Nanobody variants against the RGS domain of RGS9

The target is the RGS domain of rat Regulator of G-protein signaling 9.

Target sequence: RWAFNFSELIRDPKGRQSFQYFLKKEFSGENLGFWEACEDLKYGDQSKVKEKAEEIYKLFLAPGARRWINIDGKTMDITVKGLRHPHRYVLDAAQTHIYMLMKKDSYARYLKSPIYKEMLAK

Starting nanobody, numbered sequentially along the chain: QLQLQESGPGLVKPSETLSLTCTVSGGSSSSGRIFEGWIRQPPGKGLEWIGHIYNGEITDYNPSLENRVTISVDTSKNQFSLKLSSVTAADTAVYYCARREVYSDSYRSILVRGQGTLVTVSS

Folding the sequences together gives this model.
């Protein structure tokens, strides 16, 4: 199931936990953390969208951010511009970029890892 | 080819500071983003993330260790280091340094890990 569809992996709470454990060992835990924050912005409390968007910007996007994510300059420009008037989908372009980064890079290594193999043995 | 090698004492006394250096050779000075850091594997246990430093400046440490960990970079020597203070027997492990290079335009990263060095905490 998870070996055929990356979306199935990260949408399952246990799958996300296992994958995050793997990502931290590759120094890339910020990617899934950002993806999760974007999900919360989209599907969480609508009255807190501006507050959450500002928190995400400080943690993942601002210069010097502690968990700075690696997105291209064009995507960053679109995102920063959109954050001047935040709405629940304002981070979609950045989230898509990070989803593809994880899918095309980290996911294949995760499927070959002891972490994934141990989970399958359950 | 990008290569990493750990160096430092294999034996450290309890309460002292474990100090390791990782020497980076053969790497390209790409315009990508560079994460350098440390993981360890205690005997009979899984790998544990210790922490990393992004772009020589921004650190992220395992919360269980953050009070005792310092990761720093010496760019003039192509080295980065780990200092873990107040060690106990629980800190005995194989320590690995690693470097991740990321380029946004390719969706790819390079991850290279050293061979590992055993550090024993013992009287």
């Amino acid at each position: 199931r998870w070996a055929f569809n990356f979306s199935e992996l990260i949408r399952d709470p246990k799958g996300r936990q296992s994958f995050q454990y793997f990502l931290k060992k590759e120094f890339s835990g910020e990617n899934l953390g950002f993806w999760e924050a974007c999900e919360d912005l989209k599907y969480g409390d609508q009255s807190k969208v501006k507050e959450k968007a500002e928190e995400i910007y400080k943690l993942f996007l601002a210069p010097g951010a502690r968990r700075w994510i690696n997105i291209d300059g064009k995507t960053m420009d679109i995102t920063v511009k959109g954050l001047r008037h935040p709405h629940r989908y304002v981070l979609d372009a950045a989230q898509t970029h990070i989803y593809m980064l994880m899918k095309k890079d980290s996911y294949a290594r995760y499927l070959k890892s002891p972490i994934y193999k141990e989970m399958l043995a359950k | 080819q990008l290569q990493l090698q750990e160096s430092g004492p294999g034996l450290v006394k309890p309460s002292e500071t474990l100090s390791l250096t990782c020497t980076v050779s053969g790497g390209s000075s790409s315009s990508g983003r560079i994460f350098e850091g440390w993981i360890r594997q205690p005997p009979g246990k899984g790998l544990e993330w210790i922490g990393h430093i992004y772009n020589g400046e921004i650190t992220d440490y395992n919360p269980s260790l953050e009070n005792r960990v310092t990761i720093s970079v010496d760019t003039s020597k192509n080295q980065f280091s780990l200092k873990l203070s107040s060690v106990t027997a629980a800190d005995t492990a194989v320590y690995y340094c690693a470097r991740r290079e990321v380029y946004s335009d390719s969706y790819r990263s390079i991850l290279v890990r050293g061979q590992g060095t055993l550090v024993t905490v013992s009287s």

All structures and effects described here come from computation, not from experiment.

Round 1 makes I58R and L111Y in the binder. I58, in CDR2, rests on target loop residues G64 and R66, and L111, in CDR3, lies against target E26. The predicted effect on binding is neutral. R58 hydrogen bonds to the target backbone at G64, and Y111 does so at K25, but binder R100 trades its salt bridge to target E30 for other partners. Gains and losses may cancel, and the starting design remains the current lead.

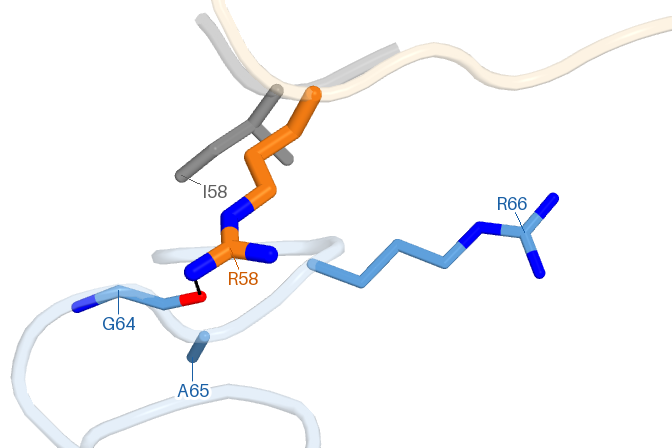
I58R beside target G64, A65 and R66, with the old side chain gray, the new one orange and target residues blue. Throughout, dashed lines are the polar contacts of just the one model drawn; the discussion ignores those that don't recur across predictions.

Round 2 makes R33Y in CDR1, where the arginine leans on target W68. The modelled interaction keeps the strength of the current lead. The tyrosine touches both W68 and N70 of the target, so either side chain seems able to cover this loop.

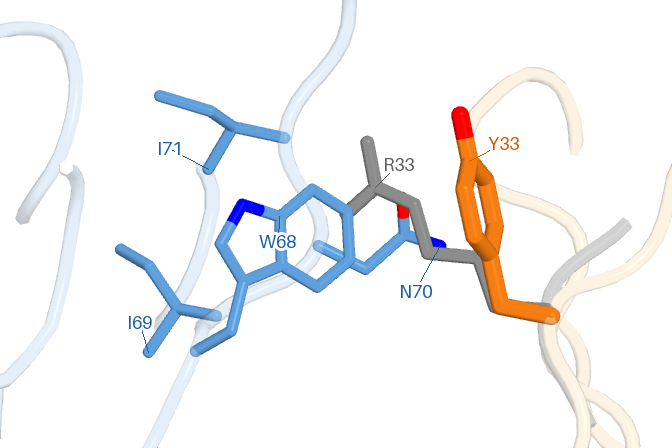
R33Y beside target W68, I69, N70 and I71.

Round 3 pairs E36F with Y107Q. Binder E36 only grazes target F27, while Y107, in CDR3, lies along a target helix over H97, M100, L101 and K104. If you make these mutations, predicted binding goes down. Q107 keeps only K104. Losing the ring's broad contact is a plausible cause, though E36F may contribute.

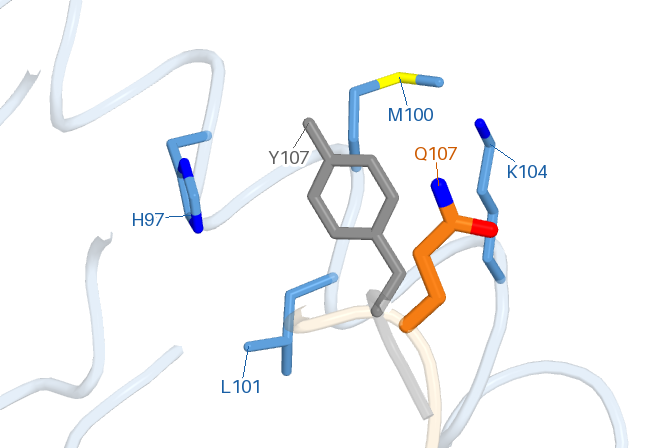
Y107Q against target H97, M100, L101 and K104.

Round 4 makes R108N, at a CDR3 residue that just brushes target D105. Computed affinity holds steady. The asparagine is similarly peripheral, near target K104 and D105, which suggests that this side chain contributes little.

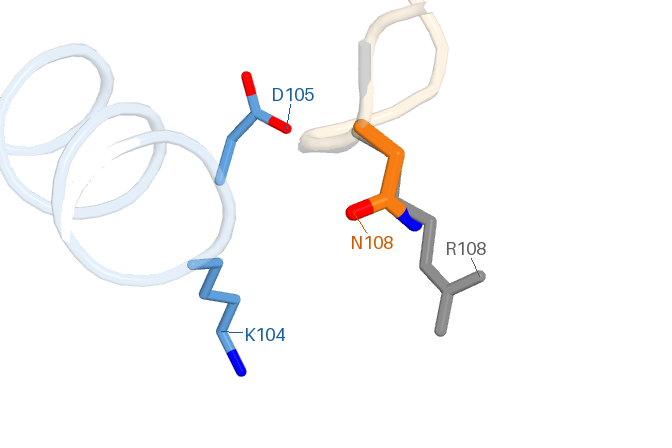
R108N near target K104 and D105.

Round 5 combines I58G, Y103L and S104E. Binder I58 sits on target G64 and R66, Y103 skims target N70, and S104 skims N70 through D72. Predicted binding moves in neither direction. G58 gives up the packing, L103 stays marginal and E104 finds no lasting partner. Binder D60 gains a salt bridge to target R67, which may compensate.

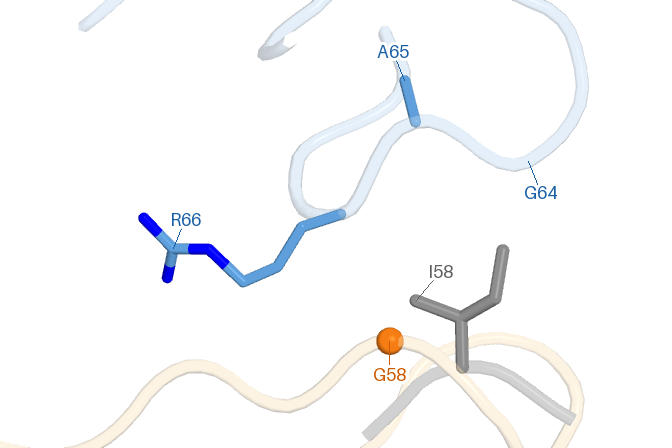
I58G beside target G64, A65 and R66.

Round 6 makes Y107D and L111Y, replacing the tyrosine on the target helix and the leucine on target E26. This variant is expected to bind about as tightly as the current lead. D107 forms a salt bridge with target K104, while Y111 lies against target K25 and E26 and hydrogen bonds to the K25 backbone. These contacts may make up for the missing ring at 107.

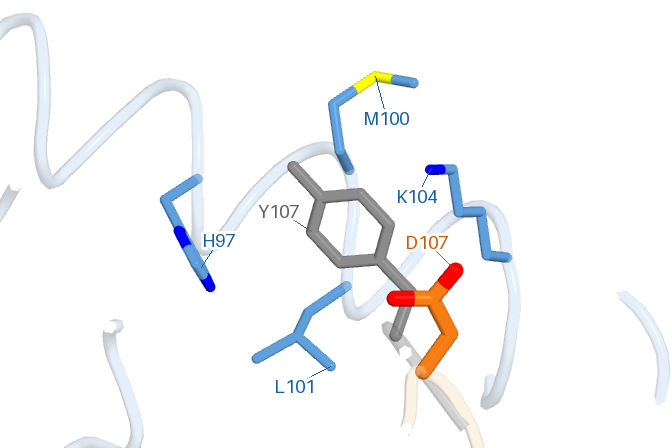
Y107D against target H97, M100, L101 and K104.

Round 7 joins R33Y with Y103L, at residues that respectively rest on target W68 and graze target N70. The computed effect on binding is neutral. Y33 again spans W68 and N70, and L103 hardly engages the target, consistent with the earlier rounds containing these mutations.

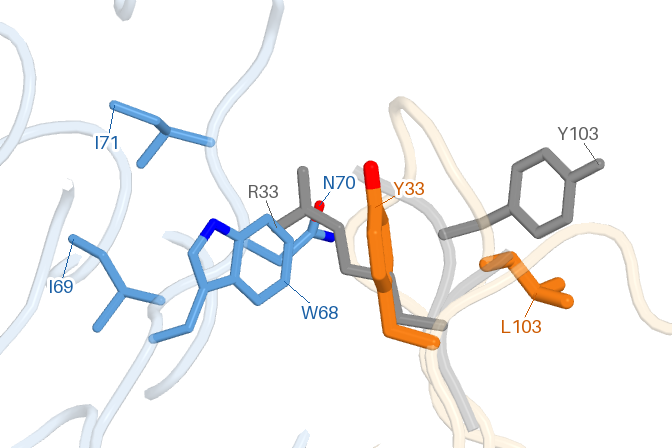
R33Y and Y103L beside the target loop from W68 to I71.

Round 8 makes Y107L and R108N, where the tyrosine covers the target helix and the arginine brushes target D105. The predicted interaction loses strength against the current lead. L107 reaches target L101 and K104 but not H97 or M100, and N108 stays peripheral. Since R108N alone is neutral, the smaller footprint at 107 is the likelier cause.

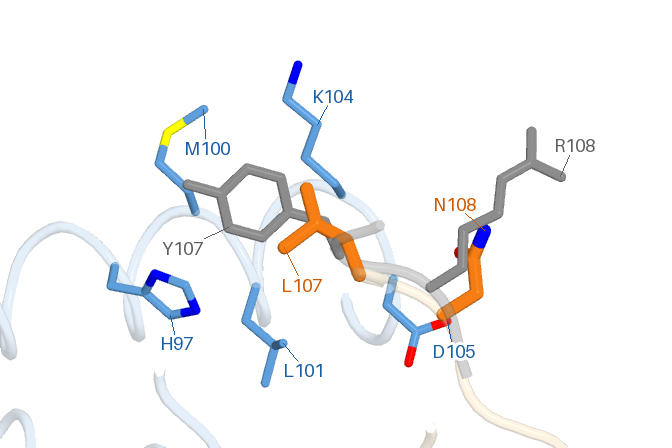
Y107L and R108N against target H97, M100, L101, K104 and D105.

Round 9 pairs S104Q with Y107I. The serine lies at the edge of target N70 through D72, and the tyrosine spans the helix from H97 to K104. With both mutations, modelled binding stays put. Q104 only skims target W68 and N70, and I107 only skims L101 and D105. Elsewhere, binder W49 and D60 gain polar contacts with target K24, but the contacts do not clearly explain why losing the tyrosine is tolerated here.

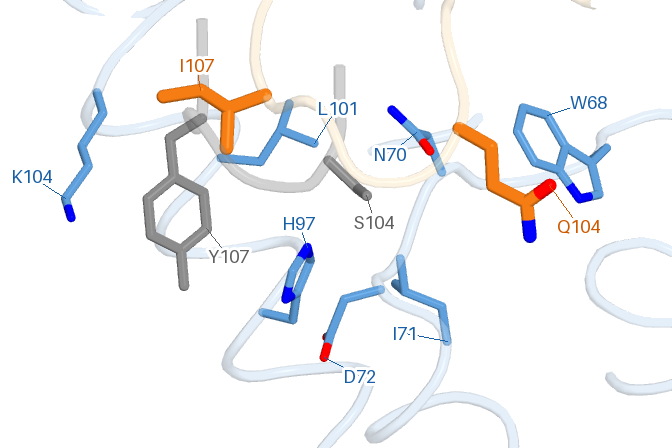
Y107I and S104Q among target residues including W68, N70, H97, L101 and K104.

Round 10 makes F35K in CDR1, still on the starting design, where the phenylalanine lies against target F27 and E30. Under this mutation, predicted affinity goes up. The lysine keeps the contact with F27, hydrogen bonds to its backbone and forms a salt bridge with E30. It probably suits the site because its aliphatic stem can pack while its amine serves polar groups that a phenyl ring cannot. Binder R100 meanwhile shifts its charge pairing from E30 to target E26 and D105. This variant becomes the current lead.

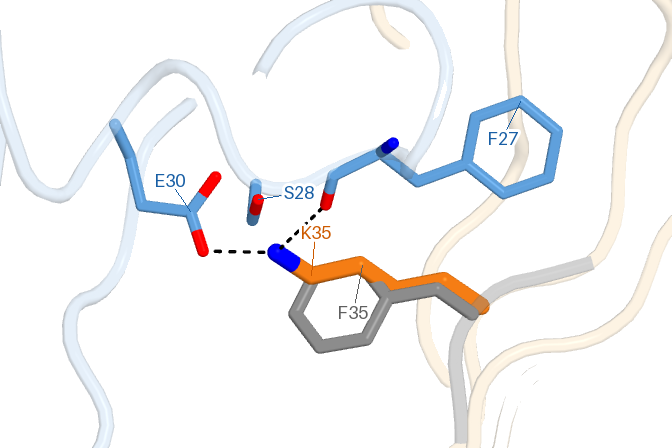
F35K beside target F27, S28 and E30.

Round 11 adds R33Y and E36W, where the arginine rests on target W68 and the glutamate scarcely reaches target F27. The predicted direction for binding is upward. Y33 covers target W68 and N70, W36 remains marginal, and binder S104 gains a hydrogen bond to N70. The earlier neutrality of R33Y points toward W36 or the combination, although W36's contacts offer no explanation. Both mutations are carried forward.

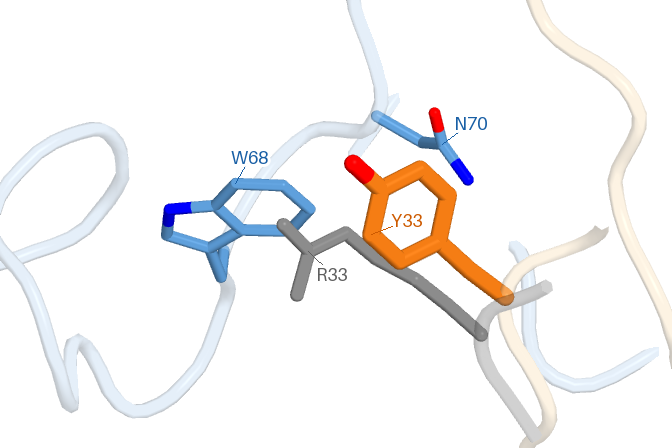
R33Y beside target W68 and N70.

Round 12 makes Y107G alone, removing the side chain that covers target H97, M100, L101 and K104. The binder is now expected to hold the target less tightly than the current lead does. Glycine makes only glancing contact with target L101 and D105. This isolates the tyrosine's contribution, which probably comes from covering the helix, though glycine may also loosen CDR3.

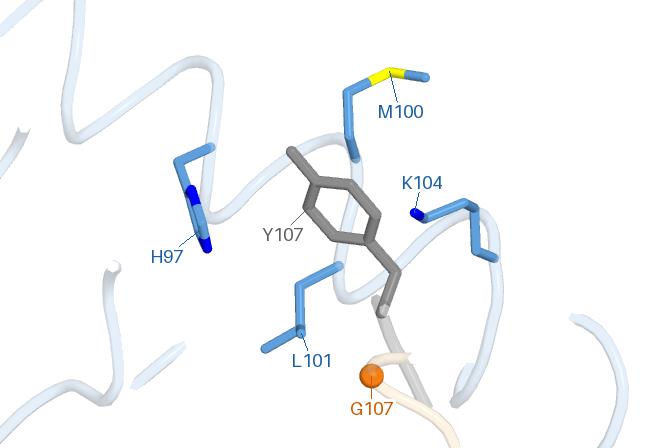
Y107G against target H97, M100, L101 and K104.

Round 13 makes K35Q, at the lysine that contacts target F27 and pairs with target E30. The predicted effect on binding is slightly negative. Glutamine preserves the packing and backbone hydrogen bond at F27 but loses the salt bridge, which binder R100 takes over. The charge at 35 therefore seems to add a little beyond the hydrogen bond, and K35 stays.

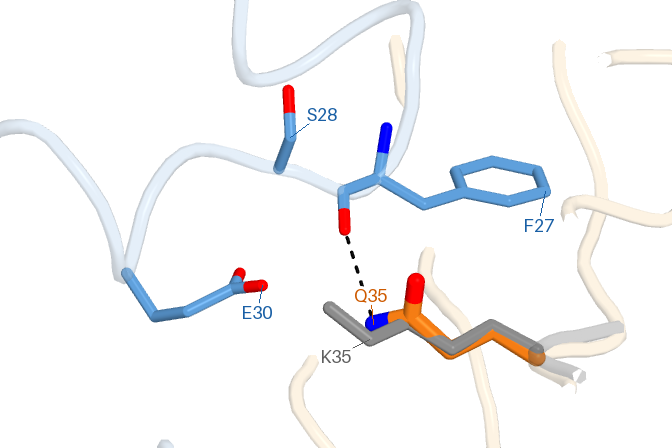
K35Q beside target F27, S28 and E30.

Round 14 makes I58F, where the isoleucine now rests on target G64 alone. The modelled interaction loses a little strength against the current lead. Phenylalanine also touches only G64, so its extra bulk apparently buys nothing, though the contacts leave the small loss largely unexplained.

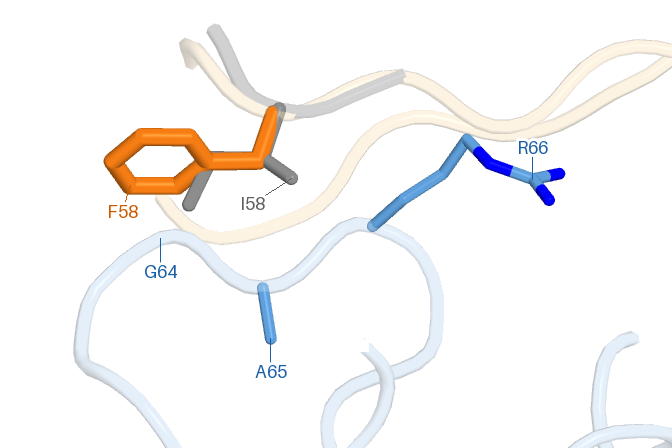
I58F beside target G64, A65 and R66.

Round 15 combines Y33R, I58R and S104P. Binder Y33 covers target W68 and N70, and I58 touches target G64. S104 lies against target N70 and I71, hydrogen bonding to N70 and, through its own backbone, to H97. If you make all three, predicted binding goes up slightly. R33 keeps the packing and adds hydrogen bonds to N70 and the I71 backbone. R58 extends to W68 and bonds to the backbone of target A65. P104 loses the serine's bond to N70 but keeps its other contacts, and may stiffen CDR3. The added polar contacts could explain the gain, but no single mutation can be credited. All three enter the current lead.

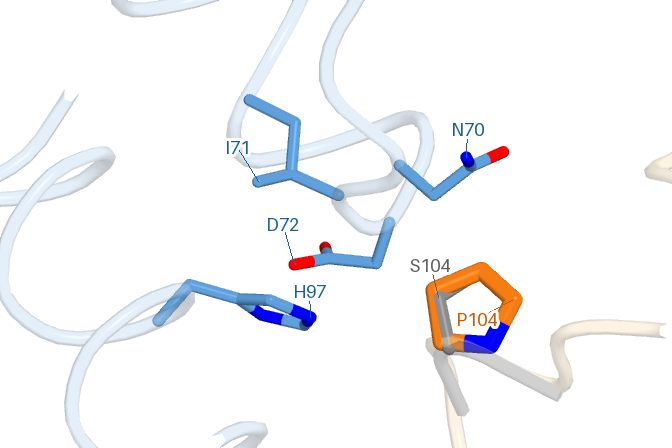
S104P beside target N70, I71, D72 and H97.

Round 16 makes R33Y, P104G and Y107G. R33 hydrogen bonds to target N70 and I71, P104 rests on the same pair, and Y107 covers the target helix. Computed affinity falls steeply. Y33 packs without those hydrogen bonds, G104 offers only a backbone bond to N70, and G107 nearly leaves the helix. The drop exceeds that of Y107G in round 12, perhaps because lost loop contacts and a more flexible CDR3 compound it.

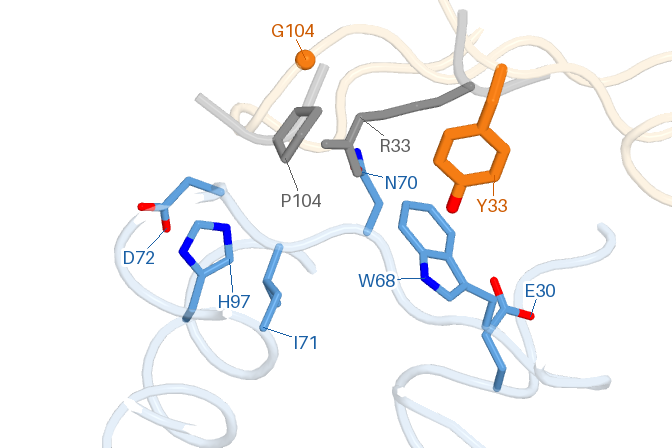
R33Y and P104G among target residues including W68, N70, I71 and H97.

Round 17 pairs R33Q with Y54T, in CDR2. Both existing residues lie against target W68 and hydrogen bond to N70, and R33 also bonds to the I71 backbone. Predicted binding heads downward from the current lead. Q33 keeps W68 and N70 but misses I71, T54 has no stable contact, and binder R58 loses its hold on target G64 and A65. The shorter side chains probably cover this loop less well, though their shares cannot be separated.

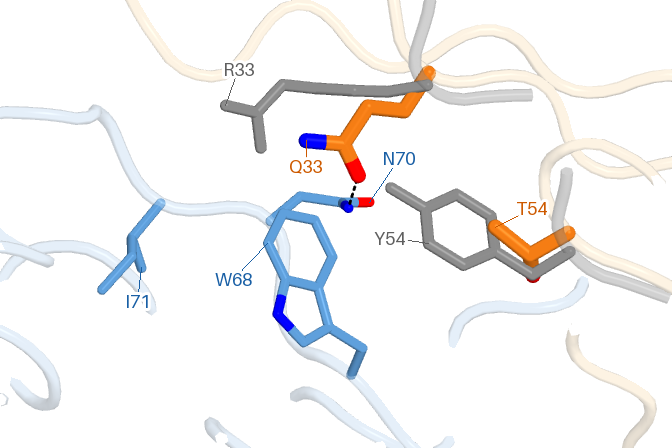
R33Q and Y54T beside target W68, N70 and I71.

The best design overall is that of round 15, which differs from the start by F35K, E36W, I58R and S104P. It is predicted to bind far better than the start, with a confidently modelled interface.

Final sequence: QLQLQESGPGLVKPSETLSLTCTVSGGSSSSGRIKWGWIRQPPGKGLEWIGHIYNGERTDYNPSLENRVTISVDTSKNQFSLKLSSVTAADTAVYYCARREVYPDSYRSILVRGQGTLVTVSS

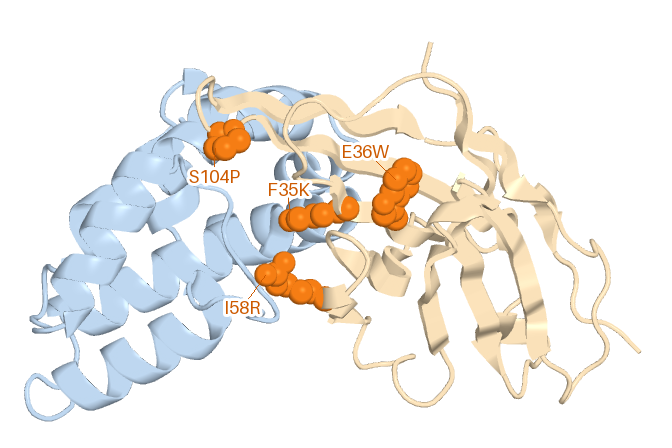
The whole final complex, with the target pale blue, the binder pale orange and side chains that differ from the start as orange spheres.

The predictions favor a binder that engages three parts of this target. Around target F27, binder W49, H52 and A98 supply packing, though none is varied here. The clearest preference is at binder position 35, for a long side chain that donates a hydrogen bond to the F27 backbone, ideally with a positive charge for target E30. Lysine leads there, with glutamine slightly behind. Tryptophan at neighbouring position 36 is favored only as part of a combination.

Along the target loop from G64 to I71, the favored design uses side chains that both pack and hydrogen bond: binder R33, Y54 and R58. Binder P104 adds packing, and D60 pairs with target R66. The support is for this set as a whole, since tyrosine at 33 and glycine at 58 are tolerated in some backgrounds.

On the target helix from H97 to K104, the predictions favor the broad aromatic face of binder Y107, whose replacements break even only alongside another mutation. They argue against glycine at 107, especially together with glycine at 104 and tyrosine at 33, against shortening 33 and 54 together, and more mildly against phenylalanine at 58.